A nanobody against Cucurbita TFB5

A phenylalanine projects from a β-strand of TFB5, a small subunit of the general transcription and DNA repair factor IIH, here from Cucurbita. Around it lie hydrophobic strand residues and a helix bearing two arginines. The binder that covers this site is a 124-residue nanobody.

Target sequence: MVNAIKGLFISCDIPMGQFIINYNASLPASHRFIIHILDNTHMFVQPNVADMIRNAMSEFRDQNSYEKPT

Starting nanobody: QVQLQESGGGLVQAGGSLRLSCAASEHISGIELLGWFRQAPGKEREFVAAILVSDDRTYYADSVKGRFTISRDNAKRTQYLQMSSLKPEDTAVYYCAAFRPLTEYSSDDDLDYWGQGTQVTVSS

The predicted pose of the binder on its target:
Amino acid sequence: MVNAIKGLFISCDIPMGQFIINYNASLPASHRFIIHILDNTHMFVQPNVADMIRNAMSEFRDQNSYEKPT
Amino acid sequence: QVQLQESGGGLVQAGGSLRLSCAASEHISGIELLGWFRQAPGKEREFVAAILVSDDRTYYADSVKGRFTISRDNAKRTQYLQMSSLKPEDTAVYYCAAFRPLTEYSSDDDLDYWGQGTQVTVSS
Repeated sequence: MVNAIKGLFISCDIPMGQFIINYNASLPASHRFIIHILDNTHMFVQPNVADMIRNAMSEFRDQNSYEKPT
Repeated sequence: QVQLQESGGGLVQAGGSLRLSCAASEHISGIELLGWFRQAPGKEREFVAAILVSDDRTYYADSVKGRFTISRDNAKRTQYLQMSSLKPEDTAVYYCAAFRPLTEYSSDDDLDYWGQGTQVTVSS
């Protein structure tokens, strides 16, 4: 049985990276998705969580981008 | 059709060295990270090394730090993994890869490209 060779690379700013790392750490070990953290802004995650990560990034961005500077 | 092709694998004695090469058949736009992974029989795929295209910053798994060096030659569309002080536990199929980043707005199509793998066997 050969596993598909695939992985997702995330490149983001520091607050988003911290959010993703913290989110992963909040999950039970069986549900964790980070394969490897390169640094605060670069990491590899499991391919099956692409939509979940994209949704989380969007939600985090909305919560932190709710006001325009005046 | 883009293909990554590894070369340079083989049989080497412990303490020896090998240089792996990975060439892309054509330019791939939007690649931010090049890297190497490995998989030994019965084990999960393991991150080995990576290099950022923008500034050549490098990253290594703890198990290979100080022994392996990743580099690239953009003009040749080739990345390299110089492996030194090889140990039997380095025995694996080594895969090169190239990545576009996942973003809030991108599809997950065509984000990663992988080679077919090259066997490295380190004997005692």

All structures are computed, and effects on binding are inferred from those models rather than measured. Nanobody numbering is sequential, not by an antibody scheme. Every substitution is in the nanobody, and each design is compared with its parent sequence, the best one so far.

In design 1, p.Asp108Leu replaces a CDR3 aspartate lying against target Ala50. The predicted consequence is that binding improves. Leucine keeps that contact and reaches target Leu8, and a nonpolar side chain probably suits these neighbors better than a carboxylate, which is costly to strip of water. This design becomes the parent sequence.

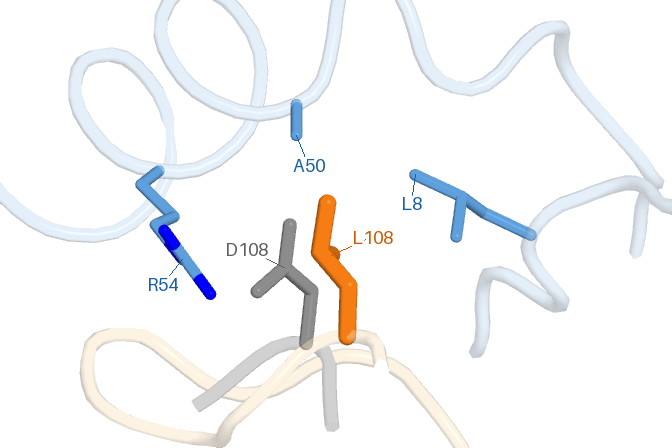
p.Asp108Leu with target Leu8, Ala50 and Arg54; in close-ups the old side chain is gray, the new one orange and the target blue. Here and below, any dashes link polar atoms that lie close in one sampled model; the text follows the consensus of the predictions, so the two can differ.

Design 2 is p.Leu33Ala + p.Glu104Trp. Leu33, in CDR1, rests on target Phe9, Leu38 and Phe44, while Glu104, in CDR3, hydrogen-bonds to target Arg54 and Ser58 and forms a salt bridge with Arg61. The variant's modelled binding is on par with the parent's. Alanine retains only Phe9, but nanobody Phe47 and Ala50 take up contact with target Phe44. Tryptophan lies along target Met57, Ser58 and Arg61, perhaps repaying lost polar bonds with packing. Neither substitution is kept.

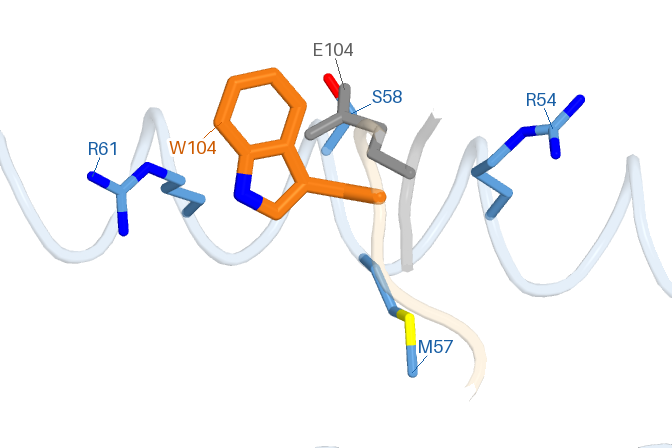
p.Glu104Trp with target Arg54, Met57, Ser58 and Arg61.

Design 3, p.Leu33Ile + p.Arg100Ile, alters the same leucine and a CDR3 arginine that only grazes target Phe9. Placed in the parent sequence, the pair leaves predicted binding about where it was. Ile33 holds target Phe9 and Phe44 but not Leu38, and Ile100 stays peripheral. The hydrophobic contact seems largely conserved, and the parent stands.

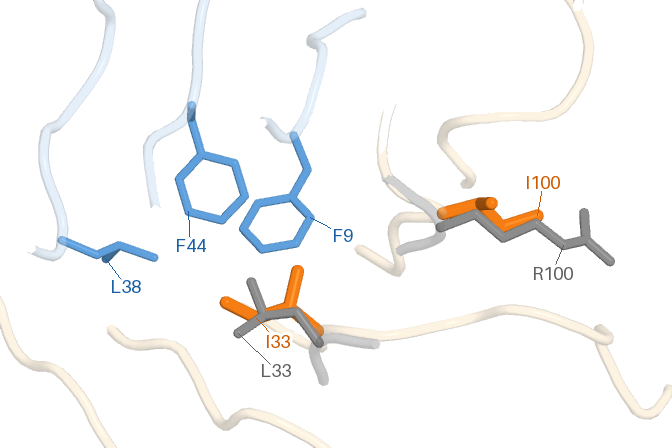
p.Leu33Ile + p.Arg100Ile with target Phe9, Leu38 and Phe44.

In design 4, p.Tyr105Asp replaces a CDR3 tyrosine with no stable target contact. The substitution reduces predicted affinity. Aspartate finds no partner either, and nanobody Leu102 leaves target Ala50. Direct contacts do not explain the loss; the tyrosine may support the loop's shape.

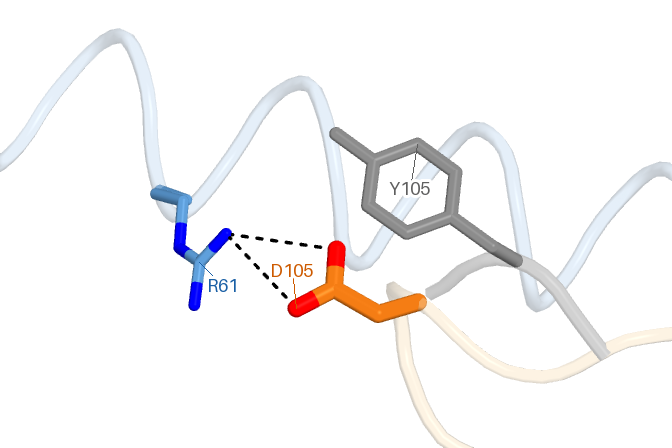
p.Tyr105Asp near target Arg61, with the old binder laid onto the new pose.

Design 5 is p.Glu32Thr + p.Thr103Leu. Glu32, in CDR1, touches target Phe9 and hydrogen-bonds to Ser11, and Thr103, in CDR3, has a backbone-mediated hydrogen bond with target Arg54. The modelled association seems to hold. Both bonds disappear and the new side chains merely brush the target, so neither bond appears essential. The parent is retained.

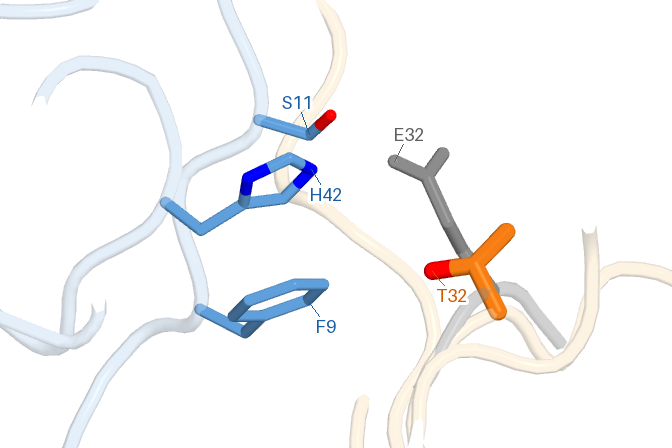
p.Glu32Thr with target Phe9, Ser11 and His42.

Design 6 is p.Tyr59Leu + p.Arg100Thr. Tyr59, in CDR2, lies on target Leu38 and Asp39 and hydrogen-bonds to the latter; Arg100 is at the edge of target Phe9. The combination strongly disfavors predicted binding. Leu59 keeps only Leu38, with which nanobody Phe47 loses contact, while Thr100 remains marginal. Loss of the ring may loosen this patch, though the threonine could also be responsible.

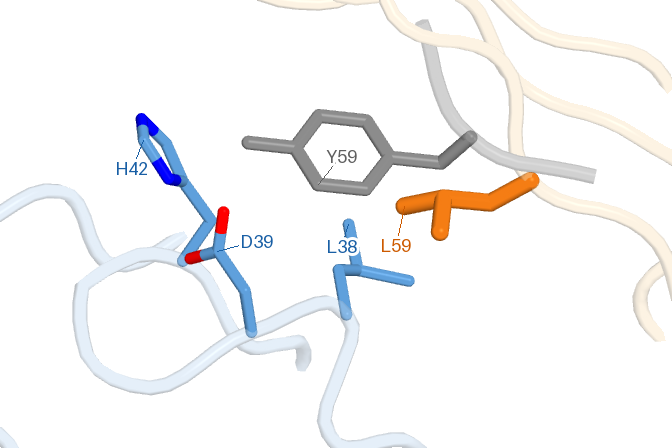
p.Tyr59Leu with target Leu38, Asp39 and His42.

In design 7, p.Leu111Arg replaces a CDR3 leucine in light contact with target Leu8. Computed binding worsens sharply. Arginine makes no lasting contact, the nanobody shifts on the target, and its Leu102 and Leu108 lose target Ile53 and Leu8, respectively. The leucine probably braces a hydrophobic cluster that accommodates charge poorly.

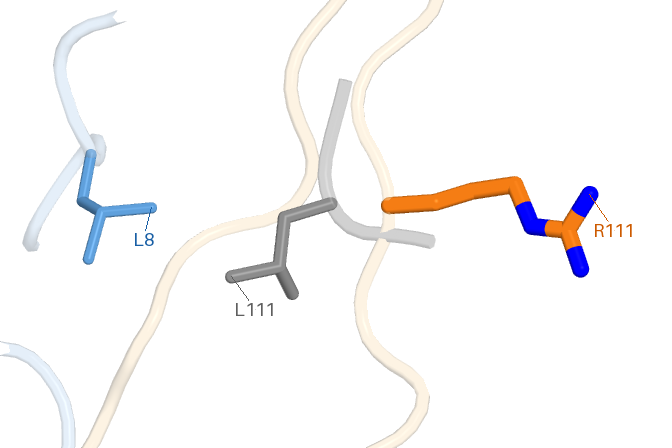
p.Leu111Arg with target Leu8.

Design 8, p.Tyr105Asp + p.Leu108Asp, changes the noncontacting tyrosine and the leucine on target Leu8 and Ala50. Its predicted binding is weaker than the parent's. Asp108 trades that packing for a salt bridge with target Arg54, and Asp105 again touches nothing steadily. Each exchange is unfavorable alone, judging by designs 1 and 4, and the ion pair does not rescue them.

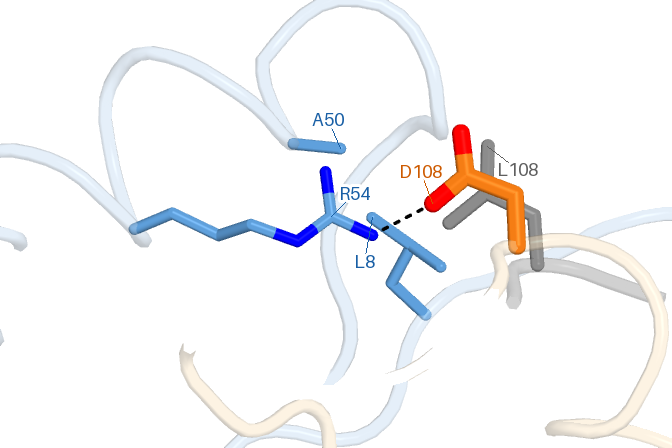
p.Leu108Asp with target Leu8, Ala50 and Arg54.

In design 9, p.Pro101Ile replaces a CDR3 proline set against target Phe9 and Ser11. This shifts modelled binding very unfavorably. Isoleucine touches the same residues, but nanobody Glu32 loses its bond to Ser11. Since design 5 tolerates that loss, a likelier cause is that a bulky, branched side chain fits poorly so near the target strand.

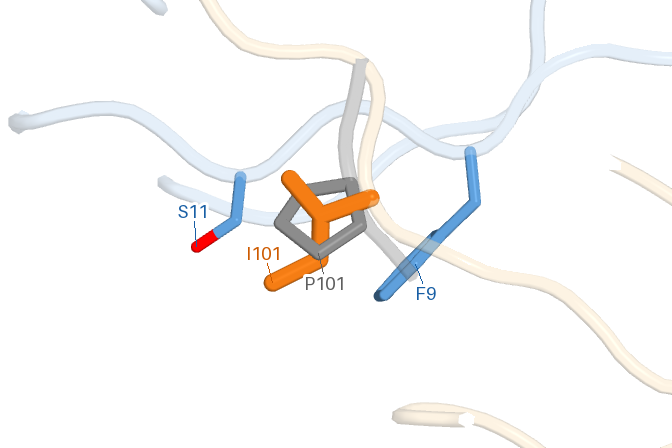
p.Pro101Ile with target Phe9 and Ser11.

Design 10, p.Leu33Ala + p.Pro101Ser, changes that proline and the leucine on target Phe9, Leu38 and Phe44. The pair enhances predicted affinity. Ser101 hydrogen-bonds to the backbone of target Ser11. Ala33 keeps only Phe9, while nanobody Phe47 and Ala50 meet target Phe44 and nanobody Leu52 reaches Phe9. The new bond and the repacking may both contribute, and this design becomes the parent sequence.

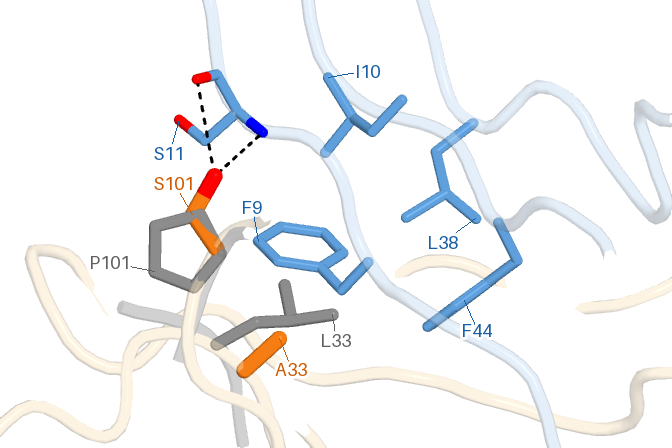
p.Leu33Ala + p.Pro101Ser with target Phe9, Ile10, Ser11, Leu38 and Phe44.

Design 11, p.Ala33Ile + p.Ser101Met, replaces the alanine on target Phe9 and the serine bonded to target Ser11. The computed association seems to deteriorate. Ile33 adds contact with target Phe44, but Met101 only leans on Ser11, without a hydrogen bond. Isoleucine at 33 is tolerated in design 3, which casts suspicion on the methionine without isolating it.

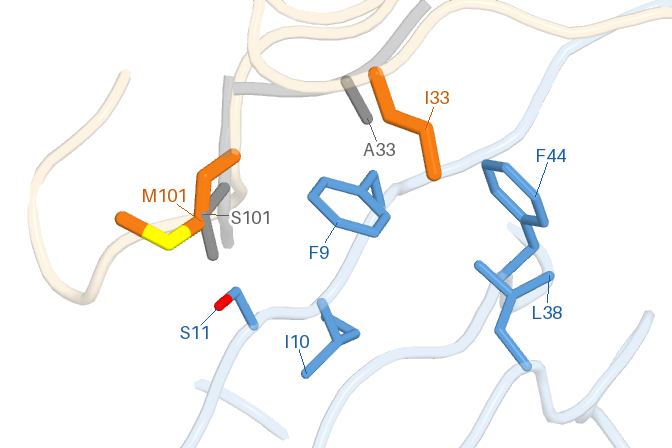
p.Ala33Ile + p.Ser101Met with target Phe9, Ile10, Ser11, Leu38 and Phe44.

Design 12 is p.Leu102Ile + p.Leu108Asp. Leu102, in CDR3, pairs its backbone with that of target Phe9 and contacts Ile10, Ala50 and Ile53; Leu108 now lies on target Ala50, Asp51 and Arg54. The pair disfavors predicted binding. Ile102 preserves the backbone bond but trades Ala50 and Ile53 for Arg54. Asp108 forms a salt bridge with Arg54 yet sits near the like charge of Asp51. Poorer packing and repulsion are both plausible causes.

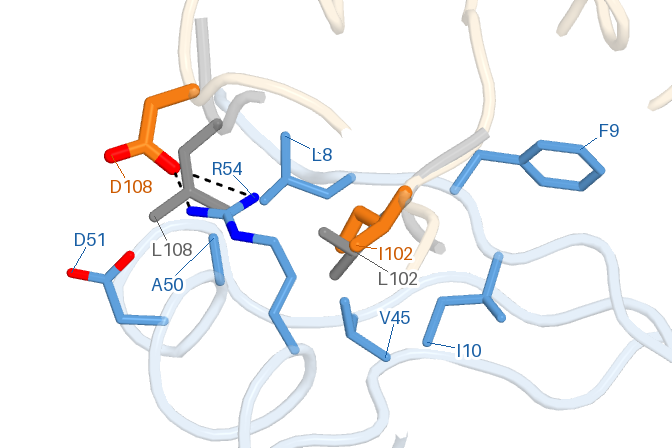
p.Leu102Ile + p.Leu108Asp with target Leu8, Phe9, Ile10, Val45, Ala50, Asp51 and Arg54.

Design 13, p.Tyr59Phe + p.Asp112Ser, changes the tyrosine on target Leu38 and Asp39 and a CDR3 aspartate against target Leu8. In the model, binding improves. Phe59 keeps a ring on Leu38 without the Asp39 bond, which thus appears dispensable. Ser112 hydrogen-bonds to the backbone of target Gly7, and framework Arg45 and Trp114 gain bonds with target Gln46 and Asn3, respectively. A small, uncharged residue may fit better beside the target's N-terminal loop, although the two effects cannot be separated. This design becomes the parent sequence.

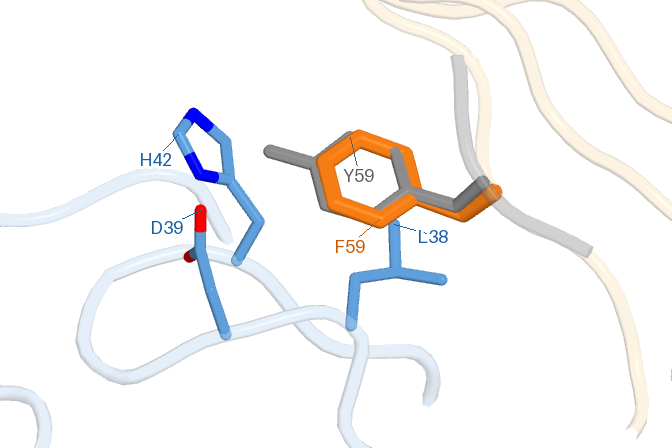
p.Tyr59Phe with target Leu38, Asp39 and His42.

Design 14 is p.Glu104Leu + p.Ser112Tyr. Glu104 contacts target Met57 and Ser58 and pairs with Arg61, while Ser112 binds the target Gly7 backbone. The variant's predicted binding is far weaker than the parent's. Leu104 spreads along the helix and Tyr112 touches target Lys6 and Leu8, but both polar bonds vanish. Because design 2 holds without the salt bridge, bulk at 112 may be the greater problem.

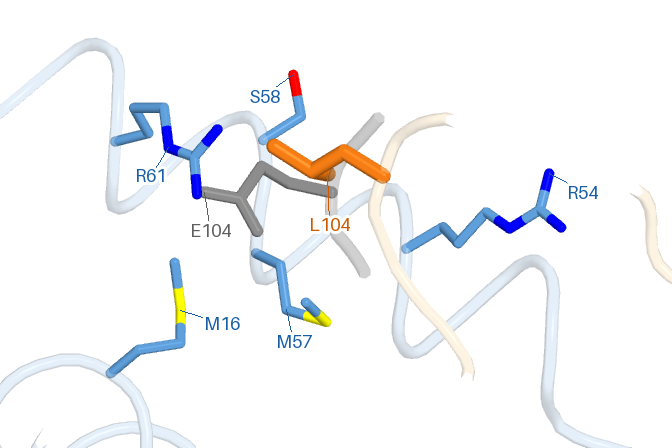
p.Glu104Leu with target Met16, Arg54, Met57, Ser58 and Arg61.

Design 15, p.Thr103Ser + p.Leu108Asp, replaces a threonine now skimming target Ser11, Arg54 and Met57, and the leucine on target Ala50, Asp51 and Arg54. The pair shifts computed binding unfavorably. Ser103 only brushes Arg54, and Asp108 scarcely reaches Ala50. Loss of the leucine's packing is the likelier cause, in line with design 1.

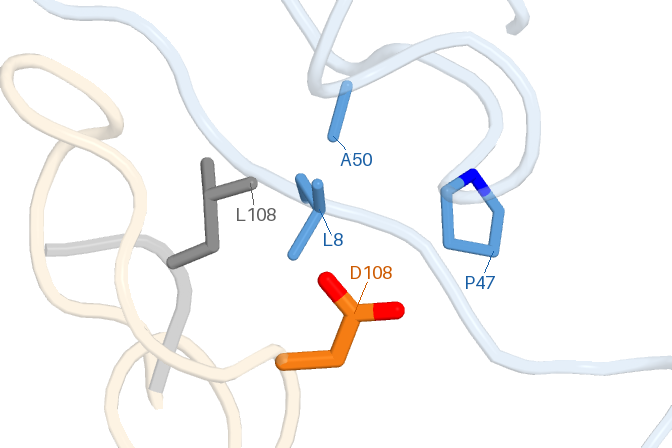
p.Leu108Asp with target Leu8, Pro47 and Ala50, the old binder laid onto the new pose.

In design 16, p.Phe99Tyr alters a CDR3 ring nestled among target Leu8, Phe9 and Phe44. The substitution greatly reduces predicted affinity. Tyrosine has the same neighbors, so its contacts alone give no explanation. Its hydroxyl may be crowded, or buried without a partner, in these nonpolar surroundings.

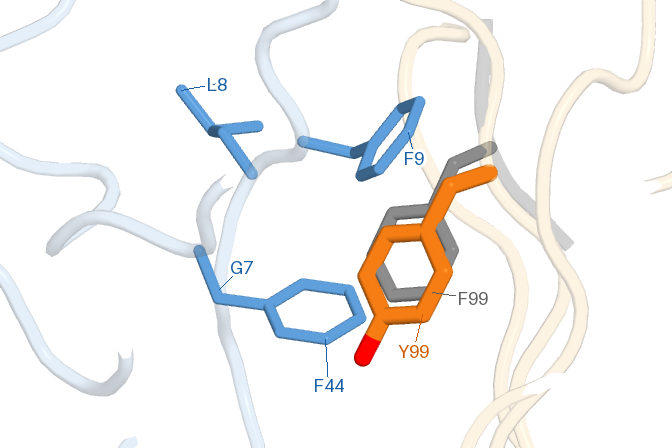
p.Phe99Tyr with target Gly7, Leu8, Phe9 and Phe44.

Design 17, p.Ala50Leu + p.Leu108Gln, changes the nanobody's CDR2 alanine on target Phe44 and the leucine on target Ala50, Asp51 and Arg54. The modelled association seems to deteriorate markedly. Leu50 extends to target Phe9 and Leu38, whereas Gln108 keeps only target Ala50. Crowding at the first position, reduced packing at the second, or both may be responsible.

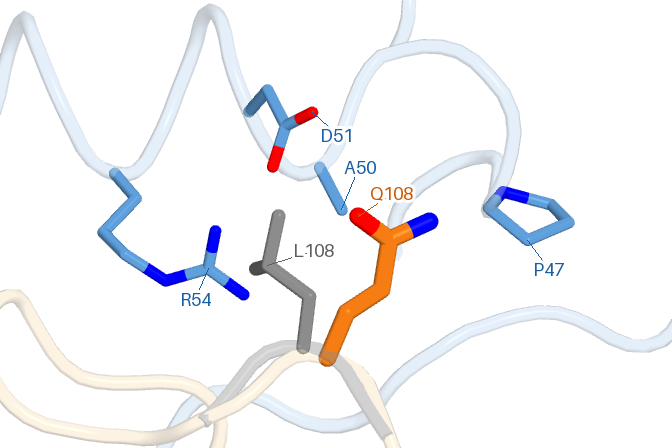
p.Leu108Gln with target Pro47, Ala50, Asp51 and Arg54.

In design 18, p.Ser101Gly removes the side chain of the serine bonded to the target Ser11 backbone. This strongly disfavors predicted binding. Glycine loses the bond, hardly reaches target Phe9 and may leave the loop too flexible. Small size alone appears insufficient here.

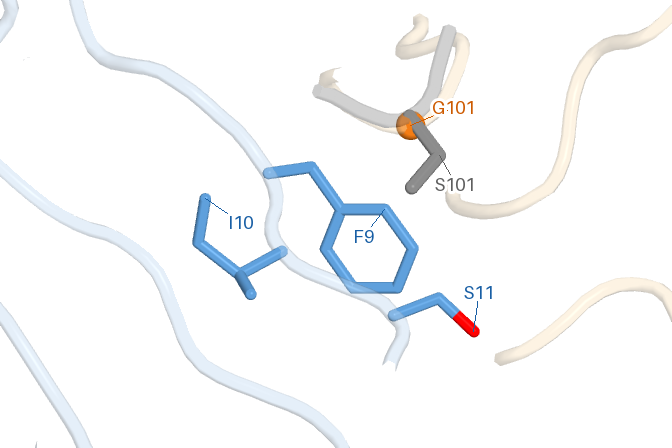
p.Ser101Gly with target Phe9, Ile10 and Ser11.

In design 19, p.Leu108Tyr replaces the leucine on target Ala50, Asp51 and Arg54. Predicted binding worsens. Tyrosine makes no stable target contact, which suggests that the ring cannot settle where leucine fits.

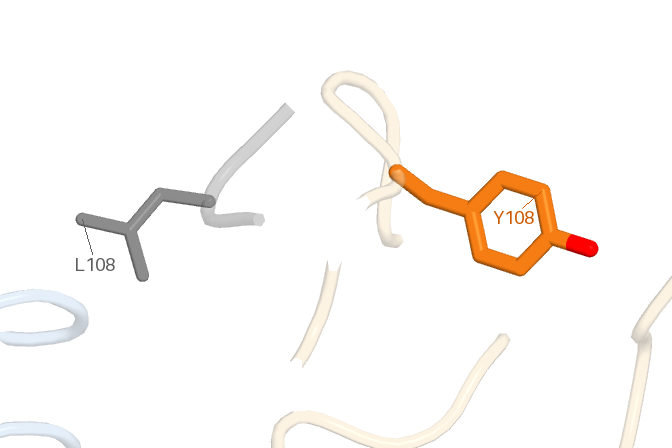
p.Leu108Tyr, with the old binder laid onto the new pose and no target residue near enough to draw.

The best design overall is design 13, which carries p.Leu33Ala + p.Tyr59Phe + p.Pro101Ser + p.Asp108Leu + p.Asp112Ser. Its interface is modelled with confidence, and its predicted binding is far better than that of the starting nanobody.

Final sequence: QVQLQESGGGLVQAGGSLRLSCAASEHISGIEALGWFRQAPGKEREFVAAILVSDDRTFYADSVKGRFTISRDNAKRTQYLQMSSLKPEDTAVYYCAAFRSLTEYSSLDDLSYWGQGTQVTVSS

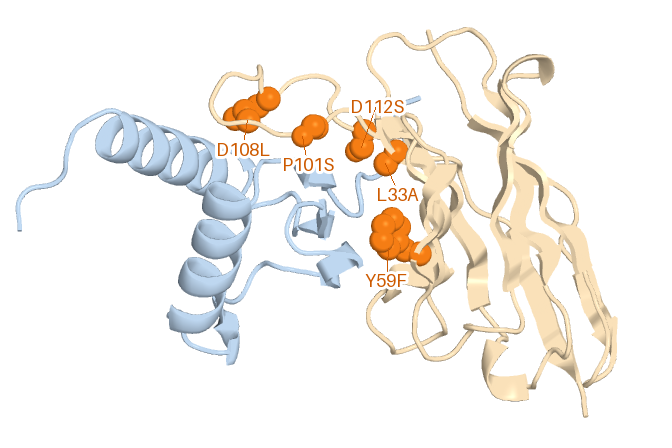
The final complex, with the target pale blue, the nanobody pale orange and side chains that differ from the start as orange spheres.

The predictions favor a closely fitted nonpolar cover for target Leu8, Phe9, Leu38 and Phe44. In the nanobody, that means phenylalanine at 99 and leucine at 111, supported by Phe37, Phe47, a ring at 59 and alanines at 33 and 50, though 33 also tolerates larger aliphatic residues. Leucines at 102 and 108 suit the target helix around Ala50. Serines at 101 and 112 supply hydrogen bonds to the target backbone, as does the main chain of Leu102. Nanobody Arg57 and Glu104 pair with target Asp39 and Arg61, although the latter bridge seems replaceable, and Tyr105 is worth keeping despite its lack of contact.

The models disfavor a hydroxyl at 99, arginine at 111, aspartate at 105, aspartate or tyrosine at 108, and either bulk or glycine at 101. Evidence from paired substitutions also cautions against enlarging 50 or 112 and removing the ring at 59. At this site, the predictions reward side chains that fit more than side chains that simply touch more of the target.